# Nanobody substitutions against LuxU

The target is the phosphorelay protein LuxU from Vibrio brasiliensis: MEYSCTELNYLINNVCFGNEADAMSLIKNLRSEILALGICCDPTSQSFVSIEDISSRKHKLVGSSGLLGLFSLSKYLREIVFIDGQFEYNYYTFVASIRAIISYLDELIRQLGKGKSYRCTCHIE

Starting nanobody, numbered sequentially along the chain: QVQLVESGGGLVQVGGSLRLSCVVSGSYSGLFAIGWYRQAPGKRREMVADIYTERLPFYAGSVKGRFTISRDNAKKTSYLQMNNVKPEDTGVYYCRLIGYGIYWGQGTQVTVSS

Here is the predicted structure of the unmutated complex.
């Protein structure tokens, strides 16, 4: 899952109507929700929840990321598989996935901080 | 760009053995997990075995004790050793990788006959 200038521009222009502070706030909130889901998958956590709740929360994040135009993230989340009764498997599946998800979100945050004229300049030789 | 190439599928008799291979090619920095799934005709794709970096492997209950997943990082390859195969093991076997993307192979057919 790599940075998409197209997806970031869609979020800023079509979802946030040019408001970059709102785009930043939405990305950071989504990042926080991803980390919170990881805690809920941990069978040793006080926040540990049922497989139905984990699946429901992931489904909501698939929807949320899609509505923001973050289609690469929405597809990635959709492809994560949780298995009923397999608590350690589900935890390690999500932990393996979280690195890519956070790397993607953090790249969006970094690019948003550059200002308009620098975001789509990925062809530097 | 990551590509998964499966091999080793085919016809095997009940109680026999078969070894599947999945070779990962292209850029694959951040290979976090690799595993095997299968799909029988008219059924949903199900997990067979999965192996995470520096963790013990996970197995479906139906294959535990008969199948062994392993990986060779130098060859960028995952293996599924299928022993004492049963008719219910028949299906298309898919390799799946979790990294900076989630990638699937095209699948390899395994057919168990008596």
């Amino acid at each position: 899952m790599e940075y998409s200038c197209t997806e970031l521009n869609y979020l800023i222009n079509n979802v946030c109507f040019g408001n970059e502070a709102d785009a930043m706030s939405l990305i950071k909130n989504l990042r926080s929700e991803i980390l919170a889901l990881g805690i809920c998958c941990d069978p040793t956590s006080q926040s540990f929840v049922s497989i139905e709740d984990i699946s429901s929360r992931k489904h909501k994040l698939v929807g949320s990321s899609g509505l923001l135009g973050l289609f690469s993230l929405s597809k990635y989340l959709r492809e994560i598989v949780f298995i009923d009764g397999q608590f350690e498997y589900n935890y390690y599946t999500f932990v393996a996935s979280i690195r890519a998800i956070i790397s993607y979100l953090d790249e969006l945050i970094r690019q948003l901080g550059k200002g308009k004229s620098y975001r789509c300049t990925c062809h530097i030789e | 760009q990551v590509q998964l190439v499966e091999s080793g599928g085919g016809l095997v008799q009940v109680g026999g053995s078969l070894r599947l291979s999945c070779v990962v090619s292209g850029s694959y920095s951040g290979l976090f997990a690799i595993g095997w799934y299968r799909q029988a005709p008219g059924k949903r794709r199900e997990m067979v075995a999965d192996i995470y970096t520096e963790r013990l492997p996970f197995y479906a209950g139906s294959v535990k004790g008969r199948f062994t997943i392993s990986r060779d990082n130098a060859k960028k390859t995952s293996y599924l050793q299928m022993n004492n195969v049963k008719p219910e093991d028949t299906g298309v076997y898919y390799c799946r990788l979790i990294g900076y993307g989630i990638y699937w192979g095209q699948g390899t057919q395994v057919t168990v006959s008596s």

All structures and binding effects here are computed, and only experiments could confirm them.

## R55->V + G101->Y

This mutant is a poorer predicted binder than the starting design. Originally, R55 in CDR2 has no steady contact, and G101 in CDR3 only grazes target M1 and Y76. A bulky ring may crowd that edge, but the mutant has no reliable pose, and either substitution could be responsible.

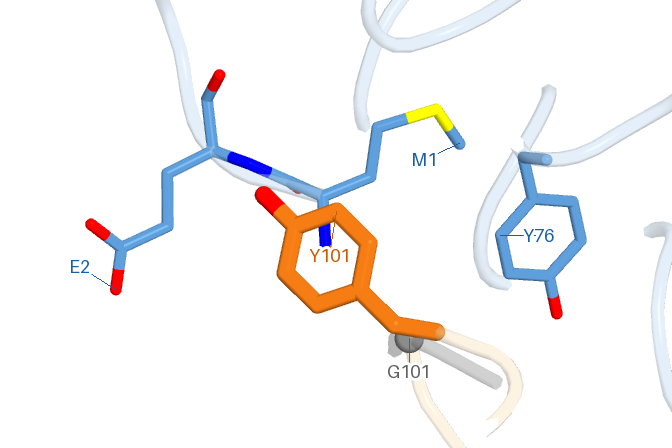
G101->Y laid onto the earlier pose, with the old residue gray, the new one orange, and target M1, E2 and Y76 blue. Only one of the repeated predictions is pictured each time, with dashes for its possible hydrogen bonds; the discussion ignores those that don't recur across predictions.

## R55->Q

Glutamine at binder position 55 is predicted to destabilize the complex. It removes a positive charge and leaves the pose uncertain. Since the arginine has no lasting contact, the contacts do not explain the loss.

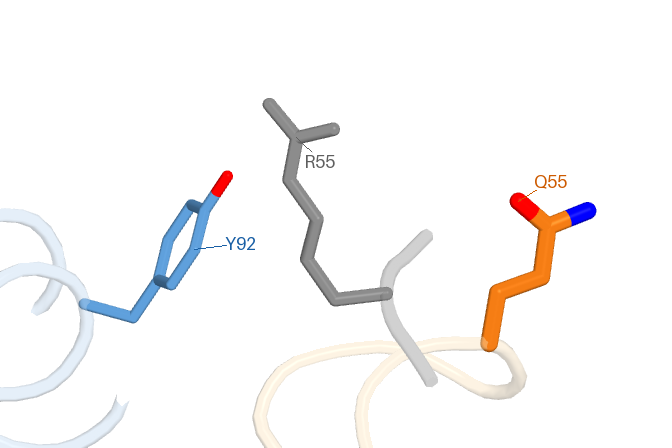
R55->Q near target Y92.

## R96->A

Trimming this CDR3 arginine gives a poorer predicted binder with no dependable pose. R96 only brushes target Y89, so its value may lie in supporting the nanobody's own loop.

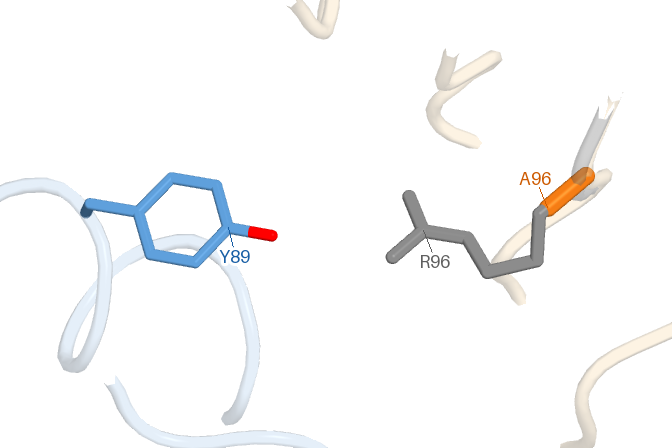
R96->A on the earlier pose, near target Y89.

## Y52->L + G99->S + G101->D

Together, these substitutions are predicted to destabilize the complex. Y52 in CDR2 originally lies against target Y89, Y92, T93 and A96 and hydrogen-bonds to T93, while the backbone of binder G99 bonds to target Y76. Leucine cannot make tyrosine's side-chain hydrogen bonds, but the uncertain pose leaves the cause open.

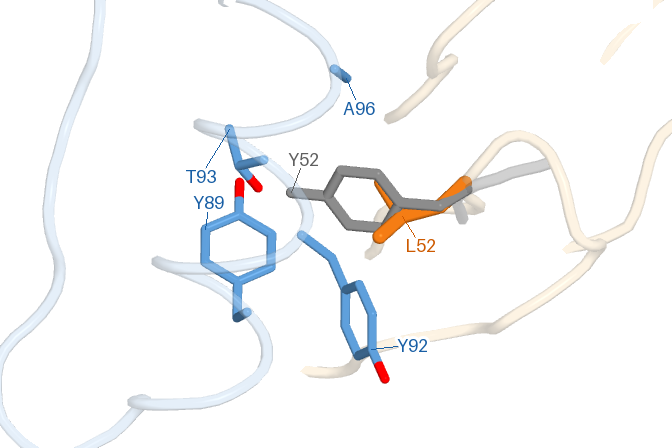
Y52->L beside target Y89, Y92, T93 and A96.

## Y52->T + R96->Y + Y100->M + I102->K

The result is a poorer predicted binder that finds no settled position. Besides shrinking binder residue 52 and removing the charge at 96, it alters two CDR3 contacts: Y100 on target A100, and I102 on target Y76 and E79. Lost packing is a plausible cause.

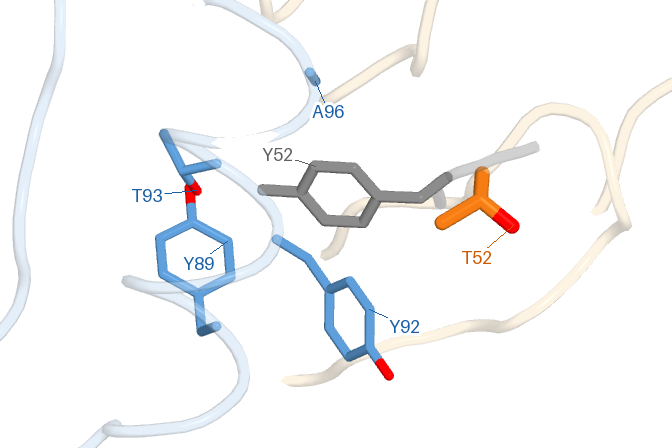
Y52->T on the earlier pose, beside target Y89, Y92, T93 and A96.

## F32->Y + Y52->F + I98->A + Y100->F

This combination is predicted to destabilize the complex, and its pose is unresolved. In the starting design, F32 in CDR1 and I98 in CDR3 both rest on target A96. The mutant adds a hydroxyl to the first, shortens the second and strips the hydroxyls from binder Y52 and Y100, so keeping the rings is apparently not enough.

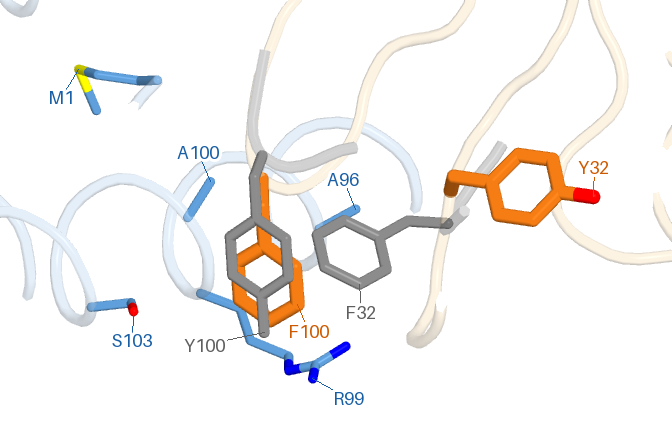
Y100->F and F32->Y with target M1, A96, R99, A100 and S103.

## R55->W + F58->I + G99->D + Y100->L

Here the mutant is a poorer predicted binder, without a trustworthy pose. F58 in CDR2 normally covers target E88, Y89 and Y92. Replacing both its ring and that of binder Y100 with aliphatic groups may cost contact area, though the other substitutions could also matter.

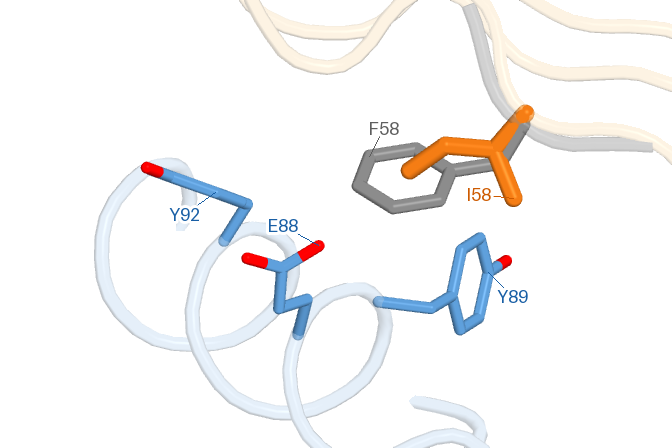
F58->I on the earlier pose, beside target E88, Y89 and Y92.

## L31->I + L56->K + G101->D

These substitutions are predicted to stabilize the complex, and the mutant becomes the best design so far. Binder positions 31 in CDR1 and 56 in CDR2 have no steady contact before or after, and D101 skims target M1 and Y76 as glycine does. Binder Y100 gains packing on target R99, suggesting an indirect adjustment of CDR3.

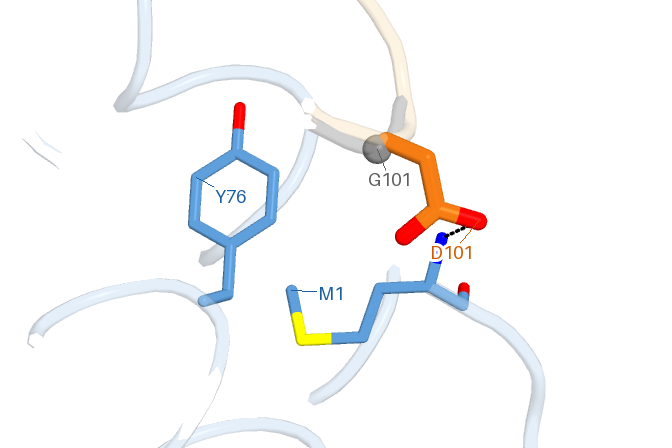
G101->D near target M1 and Y76.

## Y100->L + I102->K

This pair makes a far poorer predicted binder than the best design so far, where binder Y100 spans target R99, A100 and S103, and binder I102 meets target Y76, E79 and I80. No clear pose remains. Leucine offers less surface than tyrosine, and lysine puts a charge into a partly nonpolar patch; either may hurt.

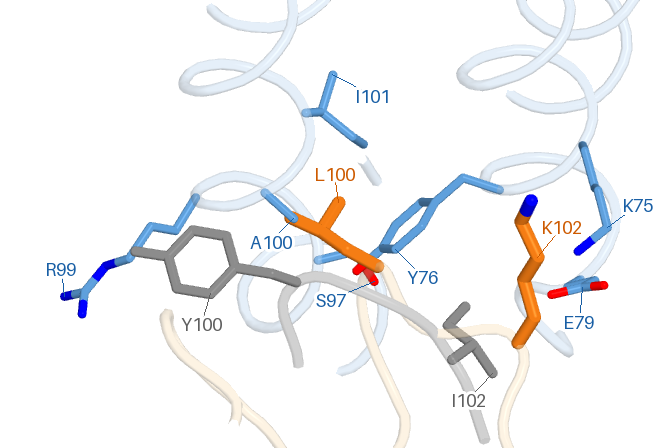
Y100->L and I102->K on the earlier pose, with target Y76, E79, R99 and A100.

## F32->R + Y52->D

Two charges in place of two rings are predicted to destabilize the complex severely, leaving no reliable pose. Arginine could be repelled by target R99, on which binder F32 packs. Aspartate would face target Y89, Y92, T93 and A96, which offer no compensating charge.

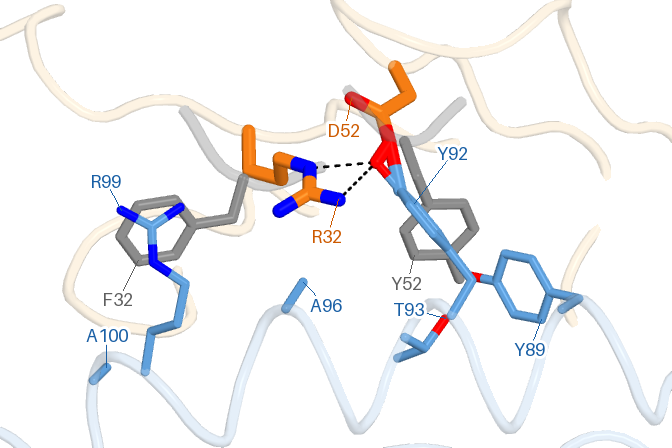
Y52->D and F32->R with target Y89, Y92, T93, A96 and R99.

## D101->Y

Tyrosine alone at binder position 101 yields a much poorer predicted binder with an uncertain pose. Aspartate makes only glancing contact with target M1 and Y76. Both mutants with tyrosine here fare badly, so the site may suit only small residues.

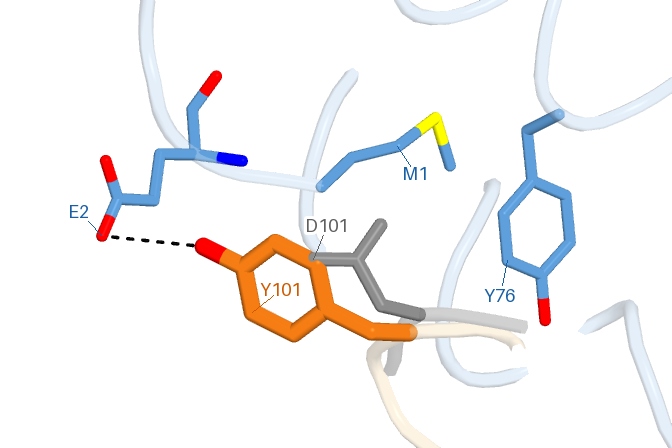
D101->Y near target M1, E2 and Y76.

## R55->D + I98->L

This mutant is a better predicted binder and is carried forward. Binder R55, which by now packs against and hydrogen-bonds to target Y92, gives way to an aspartate with no steady contact. Binder L98 only grazes target Y76 and A96, whereas isoleucine packs on A96. The gain may come from binder K56, which now lies on target Y92 and forms a salt bridge with E88.

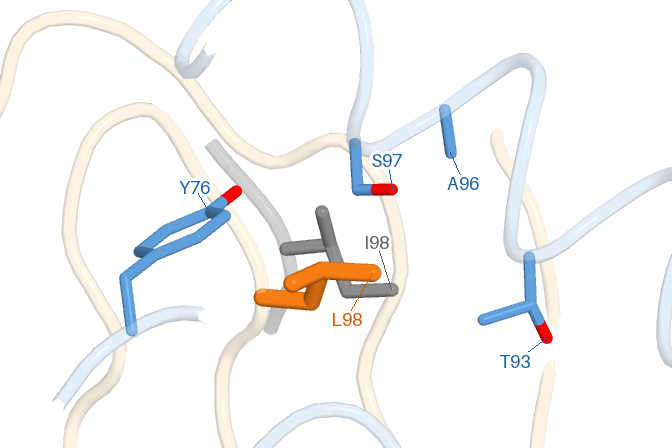
I98->L among target Y76, T93, A96 and S97.

## G30->D + A33->S + Y52->L + G99->S

The set is predicted to stabilize the complex, and all four substitutions are kept. D30 in CDR1 forms a new salt bridge with target R99, a likely contributor, while binder residue 33 still has no steady contact. Binder L52 retains only the packing on target Y92, and binder S99 preserves the backbone bond to target Y76. Elsewhere, binder Y59 gains a backbone hydrogen bond to target Q86, and framework Y37 leaves target V81.

Binder L52, S99 and D101 together make a poorer predicted binder in the starting design, so their effect appears to depend on context.

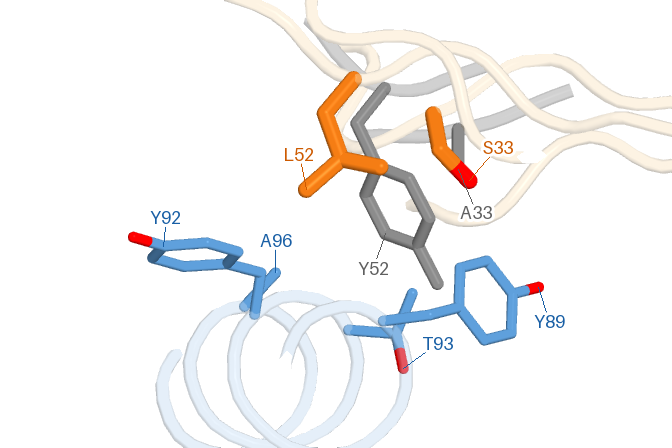
Y52->L and A33->S with target Y89, Y92, T93 and A96.

## L52->Y + Y59->V + S99->T

Relative to the best design so far, this is a poorer predicted binder. Binder Y52 regains packing on target Y89 and T93, and binder T99 keeps the bond to target Y76, but V59 in CDR2 loses the bond to target Q86. Binder F32 shifts from target R99 toward S97 and A100, and binder F58 leaves target E88. Binder Y37 regains target V81 but loses its hydrogen bond to Y89. The added packing seems not to repay these losses.

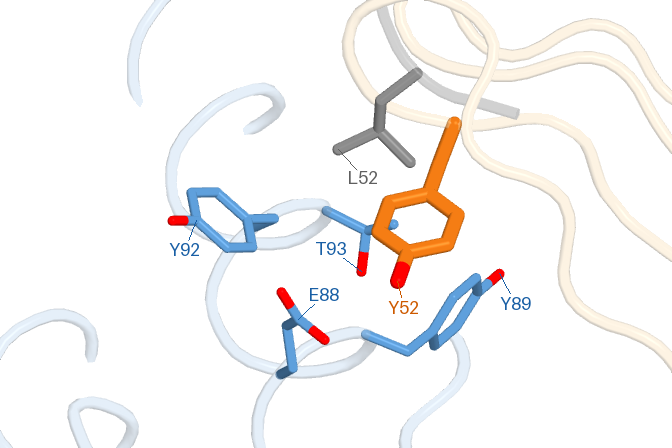
L52->Y beside target E88, Y89, Y92 and T93.

## P57->I

Isoleucine at this CDR2 position is predicted to stabilize the complex and is retained. Neither residue steadily touches the target, and the salt bridge from binder K56 to target E88 disappears, so contacts do not account for the gain. Removing proline's backbone constraint may let the loop settle differently.

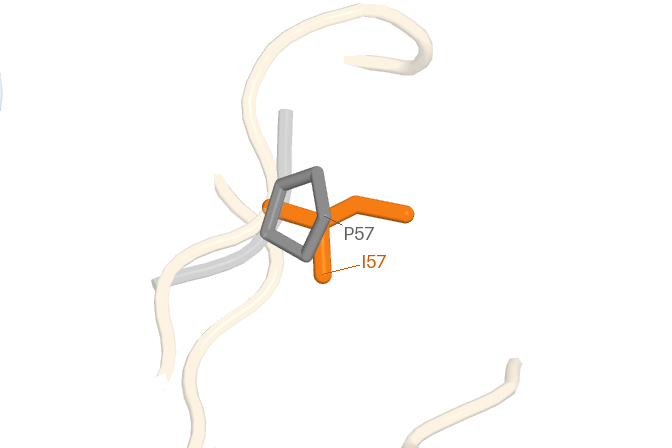
P57->I, with no target residue close enough to be drawn.

## K56->Y + R96->G + S99->T + Y100->R

This mutant is a far poorer predicted binder and has no convincing pose. It replaces binder K56, which rests on target Y92, and binder Y100, which rests on target A100 and S103. The new arginine could be repelled by target R99, while glycine at 96 and branched threonine at 99 may reshape CDR3.

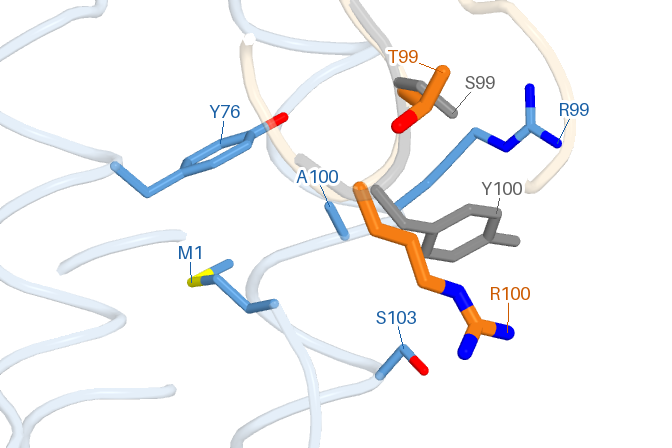
Y100->R and S99->T on the earlier pose, with target M1, Y76, R99, A100 and S103.

## D50->N + L98->I

These conservative substitutions are predicted to destabilize the complex greatly. In CDR2, N50 still packs on target Y89 but lacks aspartate's hydrogen bond to it, and binder Y59 loses its bond to target Q86. New contacts from binder F58 to target Y92 and binder D101 to the target M1 backbone do not compensate. Binder residue 98 keeps the same light contacts, so the missing carboxylate, a strong hydrogen-bond acceptor, is the likelier cause, though it is not tested alone.

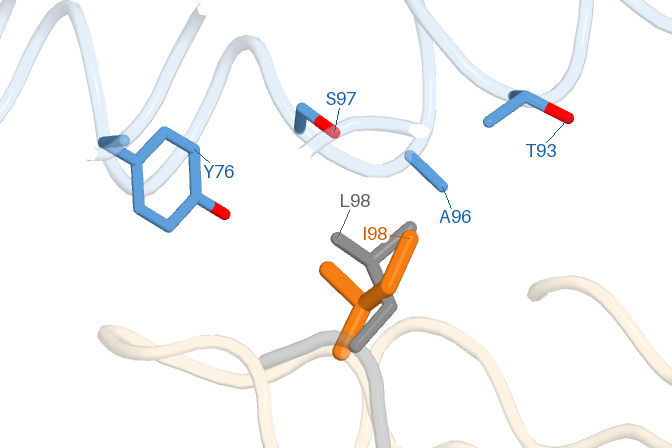
L98->I among target Y76, T93, A96 and S97.

## What the predictions favor against LuxU

The best design overall is a far better predicted binder than the start, with a confidently modelled interface. It carries G30->D + L31->I + A33->S + Y52->L + R55->D + L56->K + P57->I + I98->L + G99->S + G101->D.

Final sequence: QVQLVESGGGLVQVGGSLRLSCVVSGSYSDIFSIGWYRQAPGKRREMVADILTEDKIFYAGSVKGRFTISRDNAKKTSYLQMNNVKPEDTGVYYCRLLSYDIYWGQGTQVTVSS

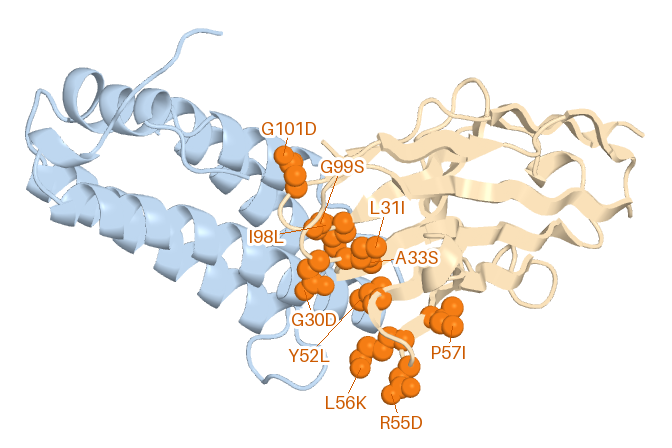
The final complex, with LuxU pale blue, the nanobody pale orange and the substituted side chains as orange spheres.

The predictions favor surrounding target Y89, on its helix, with hydrogen-bond partners at binder Y37 and D50 and nonpolar side chains at M47, L52 and F58. Binder L52 and K56 cover the neighboring target Y92. Around target R99, they favor an acid at binder position 30 and aromatic rings at 32 and 100, which also cover target A100. Nonpolar binder I102 suits target Y76 and E79. Backbone hydrogen bonds complete the interface, joining binder Y59, S99 and Y100 to target Q86, Y76 and M1, respectively.

The clearest substitutions to avoid are tyrosine at binder position 101 and alanine at 96, each tested alone. Evidence from combined substitutions also argues against charges at 32, 52 and 102, replacing Y100, and neutralizing D50. Positions with no steady contact, such as 57, still merit testing, since they too can change predicted binding.